# A minibinder against an Rrf2 family transcriptional regulator

The binder covered a mostly helical surface of an Rrf2 family transcriptional regulator from a Calditrichota bacterium, where nonpolar side chains lay among charged ones. All structures and binding outcomes here were computed, not measured.

Target sequence: MLSKSCEYAIRSVLCVASHQHSYPDKSIGIKQISDSLQIPVHFLGKVMQNLTRQQILQSAKGKNGGFFLTPKQLDTPIMRIVEVVDSSLYFNRCGLGLEKCSDEHPCALHNDFAVFRDGFAKALRTHTISSMTIAHQKGDIHLVSL

Starting binder, 75 residues: SEEDRVIREFFRLIRRADRLIEAGDTKKPAEMEALIEQALDLLMELMSGKMSEAEKQRAMAEIRRIGRELEAAMQ

The binder's first helix lay against target Tyr8 and the stretch from Gln38 to Phe43, forming salt bridges with target Lys4, Lys31 and Asp35. Its second helix met target His42, Phe43 and Lys46 and reached toward Lys4 and Ser5. Each design made one substitution in the baseline, the best binder up to that point.

## 1. Asp18Arg

Asp18Arg, in the binder's first helix, gave far poorer predicted binding. The aspartate had hydrogen-bonded to target His42, whereas the arginine design could not be placed reliably. A long, positive side chain probably suited this spot poorly.

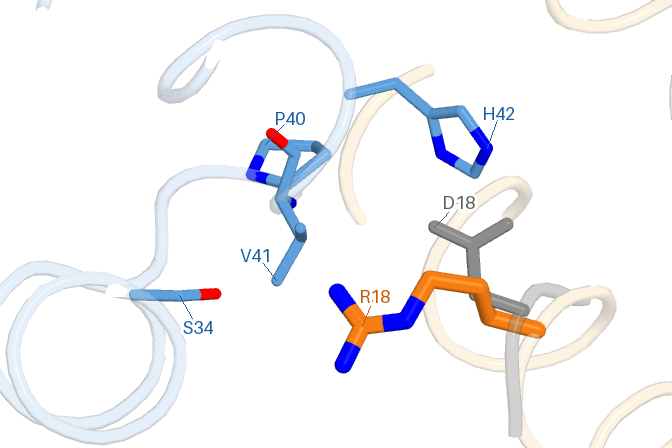
Asp18Arg, with the old side chain gray, the new one orange, and target Ser34, Pro40, Val41 and His42 blue. Here and below, any dashes link polar atoms that lie close in one sampled model; only those that persist from model to model count as bonds in the text.

## 2. Arg15His

Our model estimated that Arg15His, also in the first helix, greatly diminished binding. Arginine had formed a salt bridge with target Asp35 and rested against Gln38, Ile39 and Pro40. Histidine kept only Pro40, and binder Phe11 lost touch with target Ile39. The site apparently needed arginine's reach, charge or both.

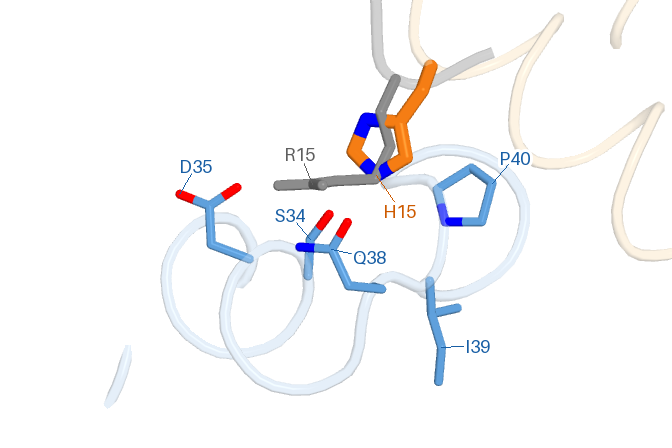
Arg15His with target Asp35, Gln38, Ile39 and Pro40.

## 3. Lys50Met

With Lys50Met in a binder loop, predicted affinity fell far below the baseline. Lysine had made no persistent target contact, yet the methionine design had no dependable placement. The contacts did not explain why.

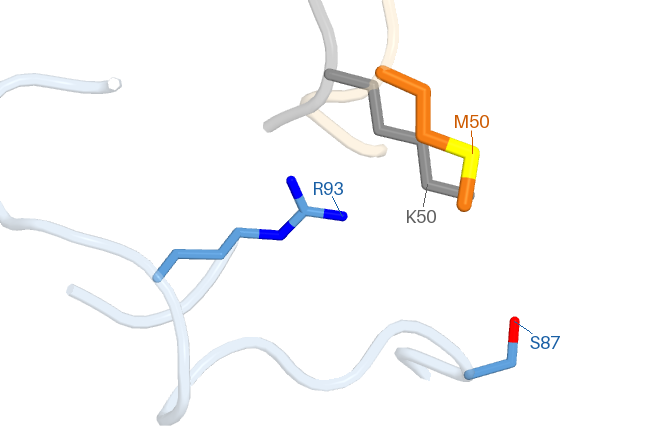
Lys50Met with target Ser87 and Arg93.

## 4. Glu33Ile

The computed result of Glu33Ile, in the second helix, was much poorer binding. Glutamate had hydrogen-bonded to target His42; with isoleucine, the binder's position became uncertain. A bulky, wholly nonpolar side chain may have been unwelcome here.

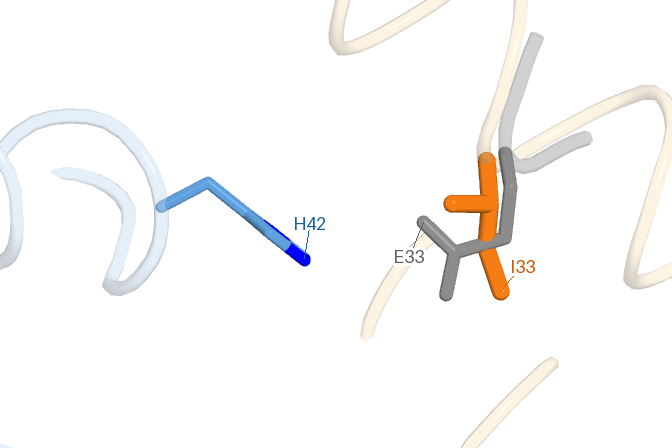
Glu33Ile with target His42.

## 5. Ser48Leu

The model estimated that Ser48Leu, at the end of the second helix, sharply weakened binding. Serine had only grazed target Ser3, Ser5 and Asp86, and no convincing complex emerged with leucine. There may have been too little room for the larger residue.

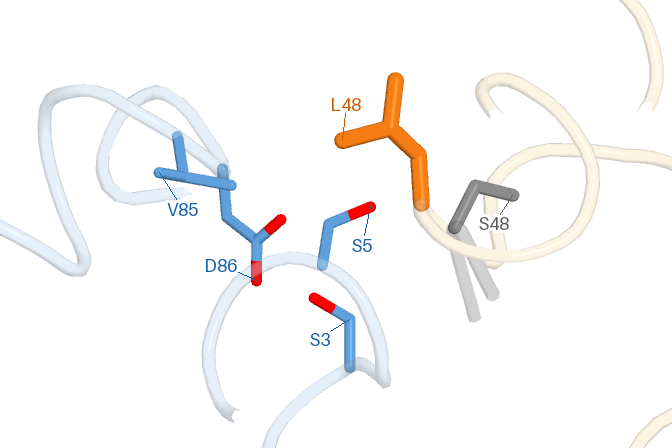
Ser48Leu with target Ser3, Ser5, Val85 and Asp86.

## 6. Arg12Pro

With Arg12Pro in the first helix, expected affinity decreased relative to the baseline. Neither residue consistently touched the target, but binder Met47 lost a hydrogen bond from its backbone to target Ser5. Proline disrupts helices, so a distortion may have spread across the interface.

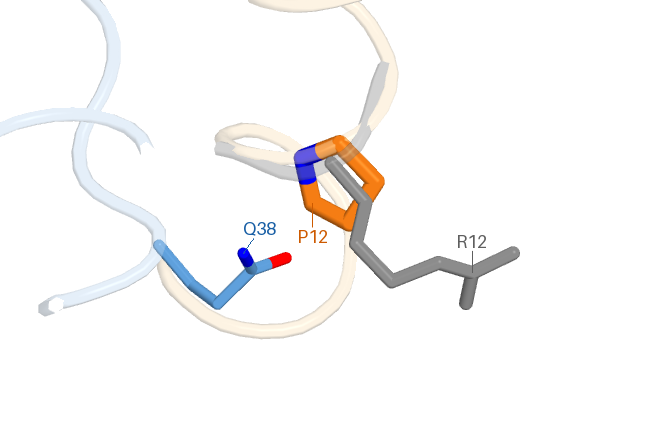
Arg12Pro with target Gln38.

## 7. Met44Leu

Met44Leu, in the second helix, led to far poorer modelled binding. Methionine had rested against target Phe43, while the leucine design found no reliable fit. Branched leucine perhaps could not follow the ring as flexible methionine did.

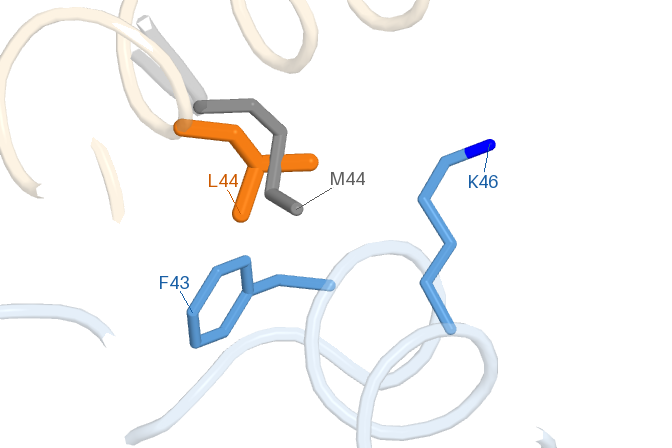
Met44Leu laid onto the earlier design's pose, with target Phe43 and Lys46.

## 8. Glu33Thr

Our model estimated that Glu33Thr, in the second helix, left binding about unchanged, and it was not kept. Threonine gave up the hydrogen bond to target His42 and made no lasting contact instead. This suggested that isoleucine's earlier penalty arose from its own bulk or nonpolar character, rather than from the missing bond.

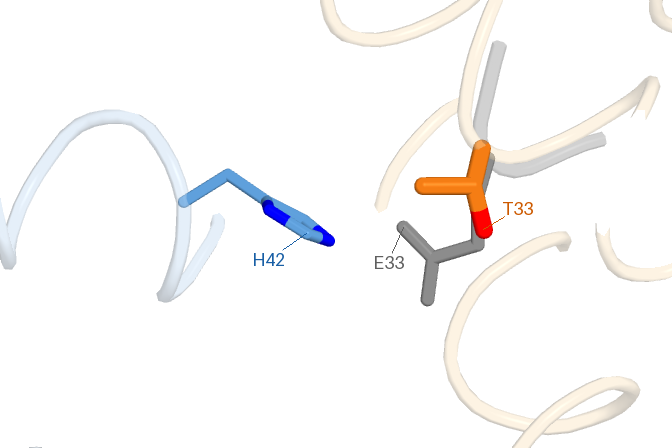
Glu33Thr with target His42.

## 9. Phe11Leu

With Phe11Leu in the first helix, computed affinity dropped steeply. Phenylalanine had spanned target Tyr8, Ile39, Pro40 and Phe43, and leucine reached all but Ile39. Although binder Asp18 gained a hydrogen bond to the backbone of target Val41, this apparently could not offset thinner coverage of the nonpolar patch.

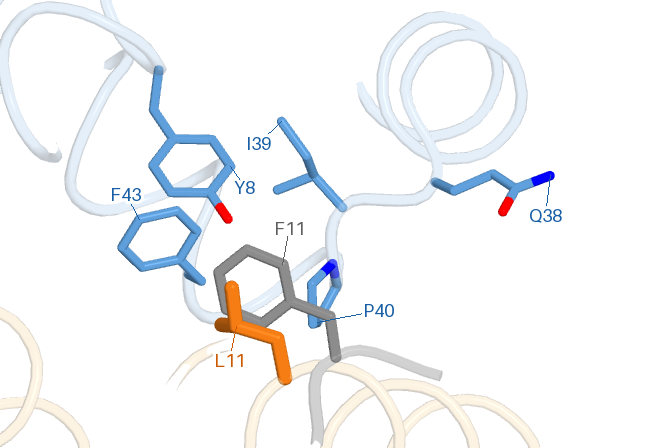
Phe11Leu with target Tyr8, Ile39, Pro40 and Phe43.

## 10. Ile14Tyr

The prediction for Ile14Tyr, in the first helix, was much poorer binding. Isoleucine had sat against target Pro40, but tyrosine left the binding arrangement unresolved. Its large ring probably crowded the site.

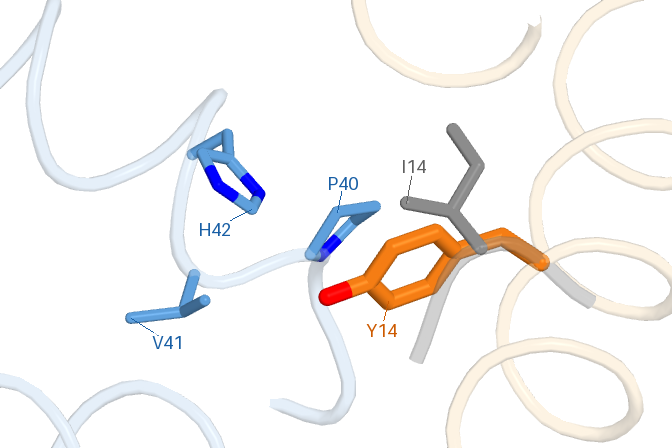
Ile14Tyr with target Pro40, Val41 and His42.

## 11. Glu22Arg

By our model's estimate, Glu22Arg in the first helix made little difference to binding, and the baseline stood. The salt bridge to target Lys31 disappeared, with no stable replacement. At target His42, binder Asp18 gained packing while binder Glu33 lost its hydrogen bond. Tolerance of a reversed charge suggested that the bridge contributed little.

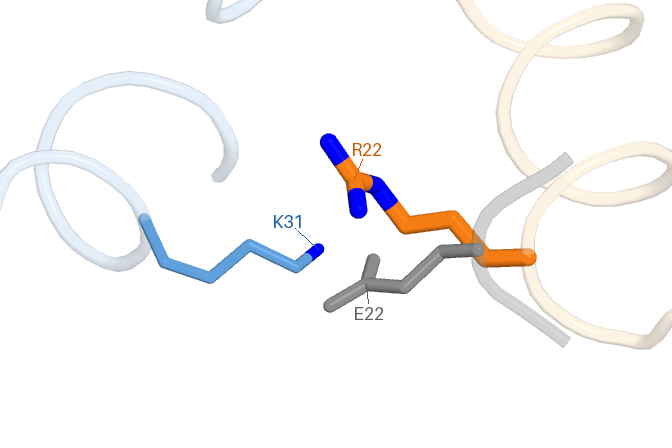
Glu22Arg with target Lys31.

## 12. Phe10Met

With Phe10Met in the first helix, predicted affinity increased, and this design became the baseline. Neither residue made regular contact with the target, and binder Asp18, Glu33 and Ile36 all lost their interactions with target His42. The contacts therefore did not explain the gain; altered packing within the binder was one possibility.

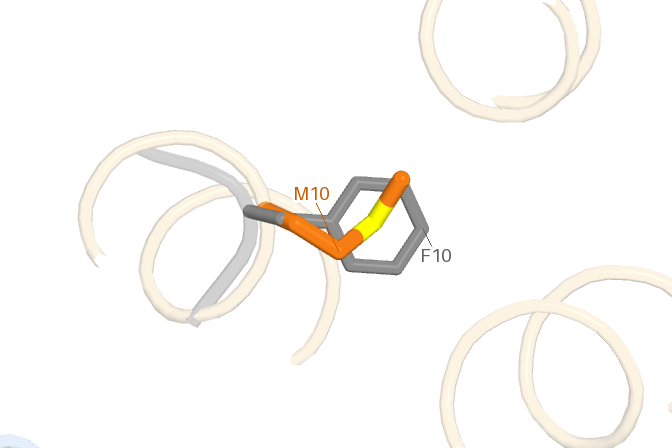
Phe10Met, with no target residue close enough to be drawn.

## 13. Asp18Glu

Asp18Glu, in the first helix, improved predicted binding and was carried forward with Phe10Met. In the baseline, aspartate had no sustained target contact. Glutamate lay against target Pro40, Val41 and His42, hydrogen-bonding to the Val41 and His42 backbone and to the His42 side chain. Its extra methylene probably brought the carboxylate within reach of backbone NH groups, which would also fit arginine's poor showing.

Binder Glu33 and Ile36 also regained their contacts with target His42, and binder Leu40 reached target Lys46.

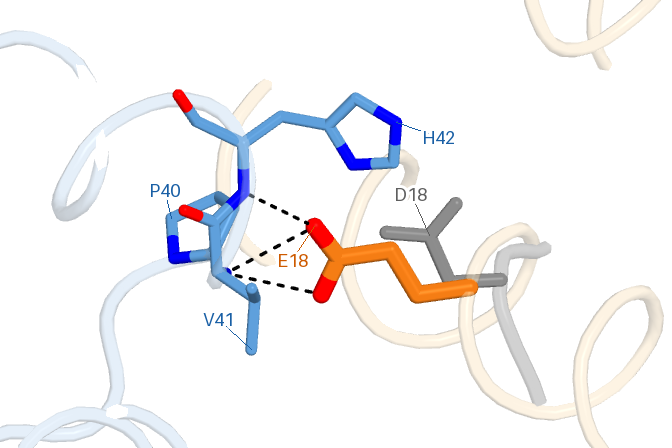
Asp18Glu with target Pro40, Val41 and His42.

## 14. Glu22Asp

The model estimated that Glu22Asp, in the first helix, did not appreciably change binding, and it was not adopted. The shorter acid preserved the salt bridge, perhaps because target Lys31 was flexible enough to adjust.

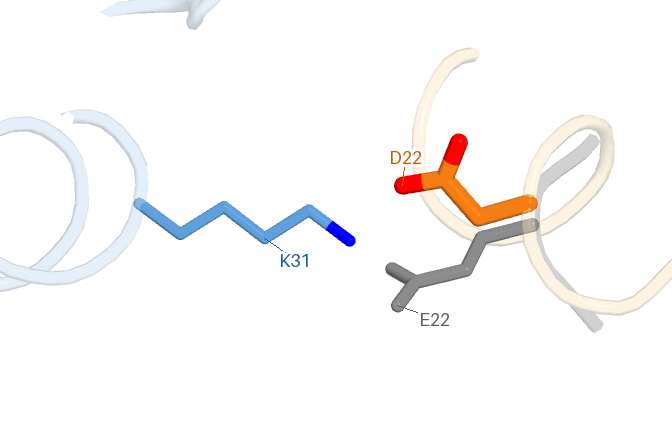
Glu22Asp with target Lys31.

## 15. Glu22Gln

With Glu22Gln at the same position, expected affinity roughly matched the baseline, which was retained. A hydrogen bond replaced the salt bridge to target Lys31. Negative, neutral and positive residues had now fared alike, implying that charge mattered little here.

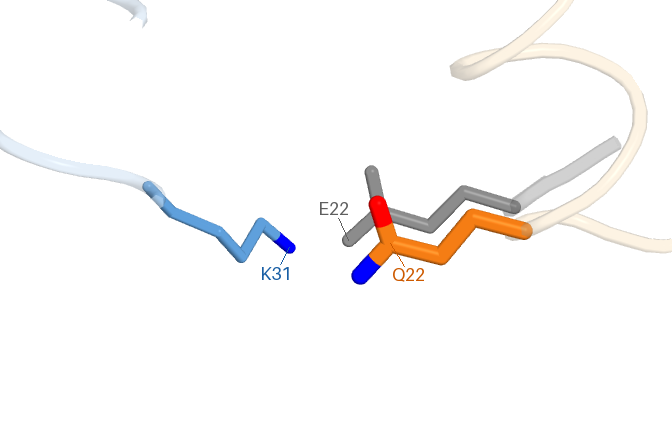
Glu22Gln with target Lys31.

## 16. Phe11Asp

Phe11Asp, in the first helix, gave far poorer computed binding. The ring had covered target Tyr8, Ile39, Pro40 and Phe43, whereas aspartate yielded no trustworthy complex. As with leucine, reduced nonpolar coverage was a likely cause, perhaps compounded by the cost of burying a charge.

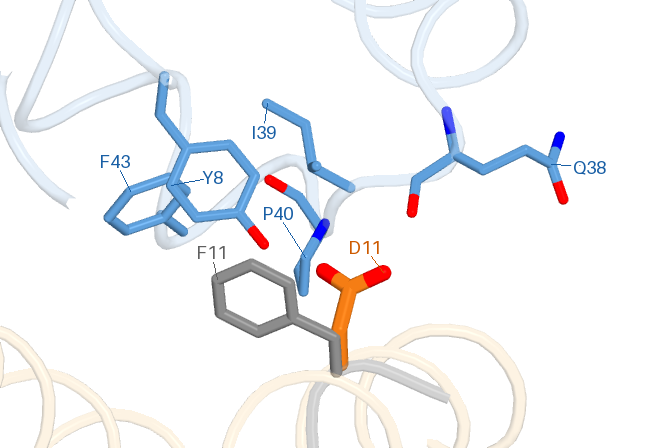
Phe11Asp laid onto the earlier design's pose, with target Tyr8, Ile39, Pro40 and Phe43.

## 17. Leu40Arg

Our model estimated that Leu40Arg, in the second helix, left binding much the same, and it was not kept. Like leucine, arginine lay against target His42, Phe43 and Lys46, presumably using its aliphatic stem. That packing seemed sufficient, even though a positive charge now sat near target Lys46 and binder Glu37 lost its salt bridge to that lysine.

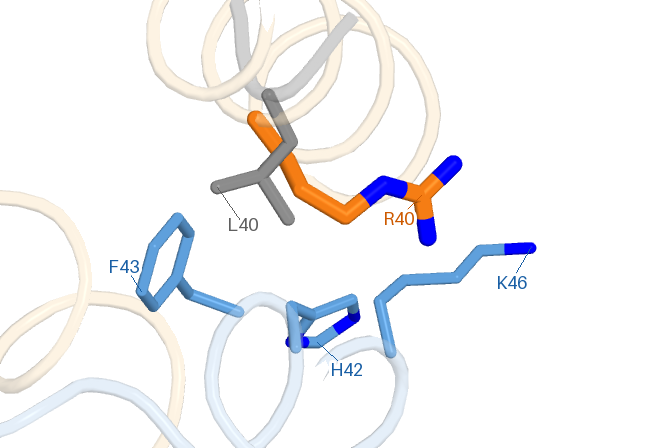
Leu40Arg with target His42, Phe43 and Lys46.

## The final design and what the target favored

The best design carried Phe10Met and Asp18Glu. It was predicted to bind far better than the starting binder, with a confidently modelled interface.

Final sequence: SEEDRVIREMFRLIRRAERLIEAGDTKKPAEMEALIEQALDLLMELMSGKMSEAEKQRAMAEIRRIGRELEAAMQ

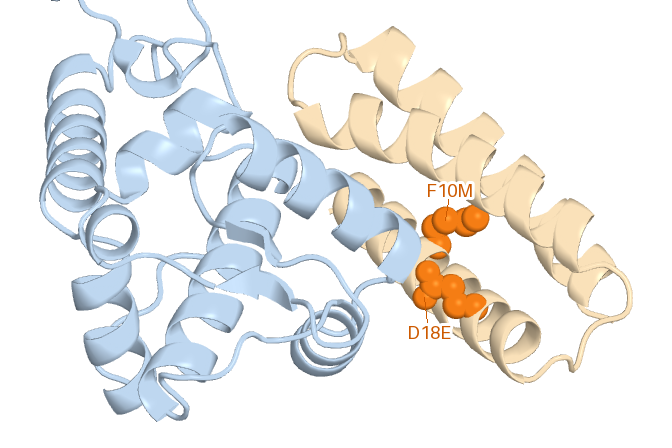
The final complex, with the target pale blue, the binder pale orange, and the Phe10Met and Asp18Glu side chains as orange spheres.

The predictions favored a closely fitted nonpolar center: binder Phe11 across target Tyr8, Ile39, Pro40 and Phe43, compact Ile14 against target Pro40, and flexible Met44 against target Phe43. Around it, they favored long charged side chains, with binder Arg15 reaching target Ser34 and Asp35, and binder Glu18 reaching the backbone of target Val41 and His42. Methionine was preferred to phenylalanine at binder position 10, without direct contact. Binder Met47 bonded backbone to backbone with target Lys4 and Ser5, but was never varied.

Binder positions 22 and 40 tolerated the substitutions tried, and position 33 accepted threonine but not isoleucine. The predictions argued against smaller residues at binder positions 11 and 15, added bulk at 14 and 48, arginine at 18, leucine at 44, proline at 12 and, for unexplained reasons, methionine at 50.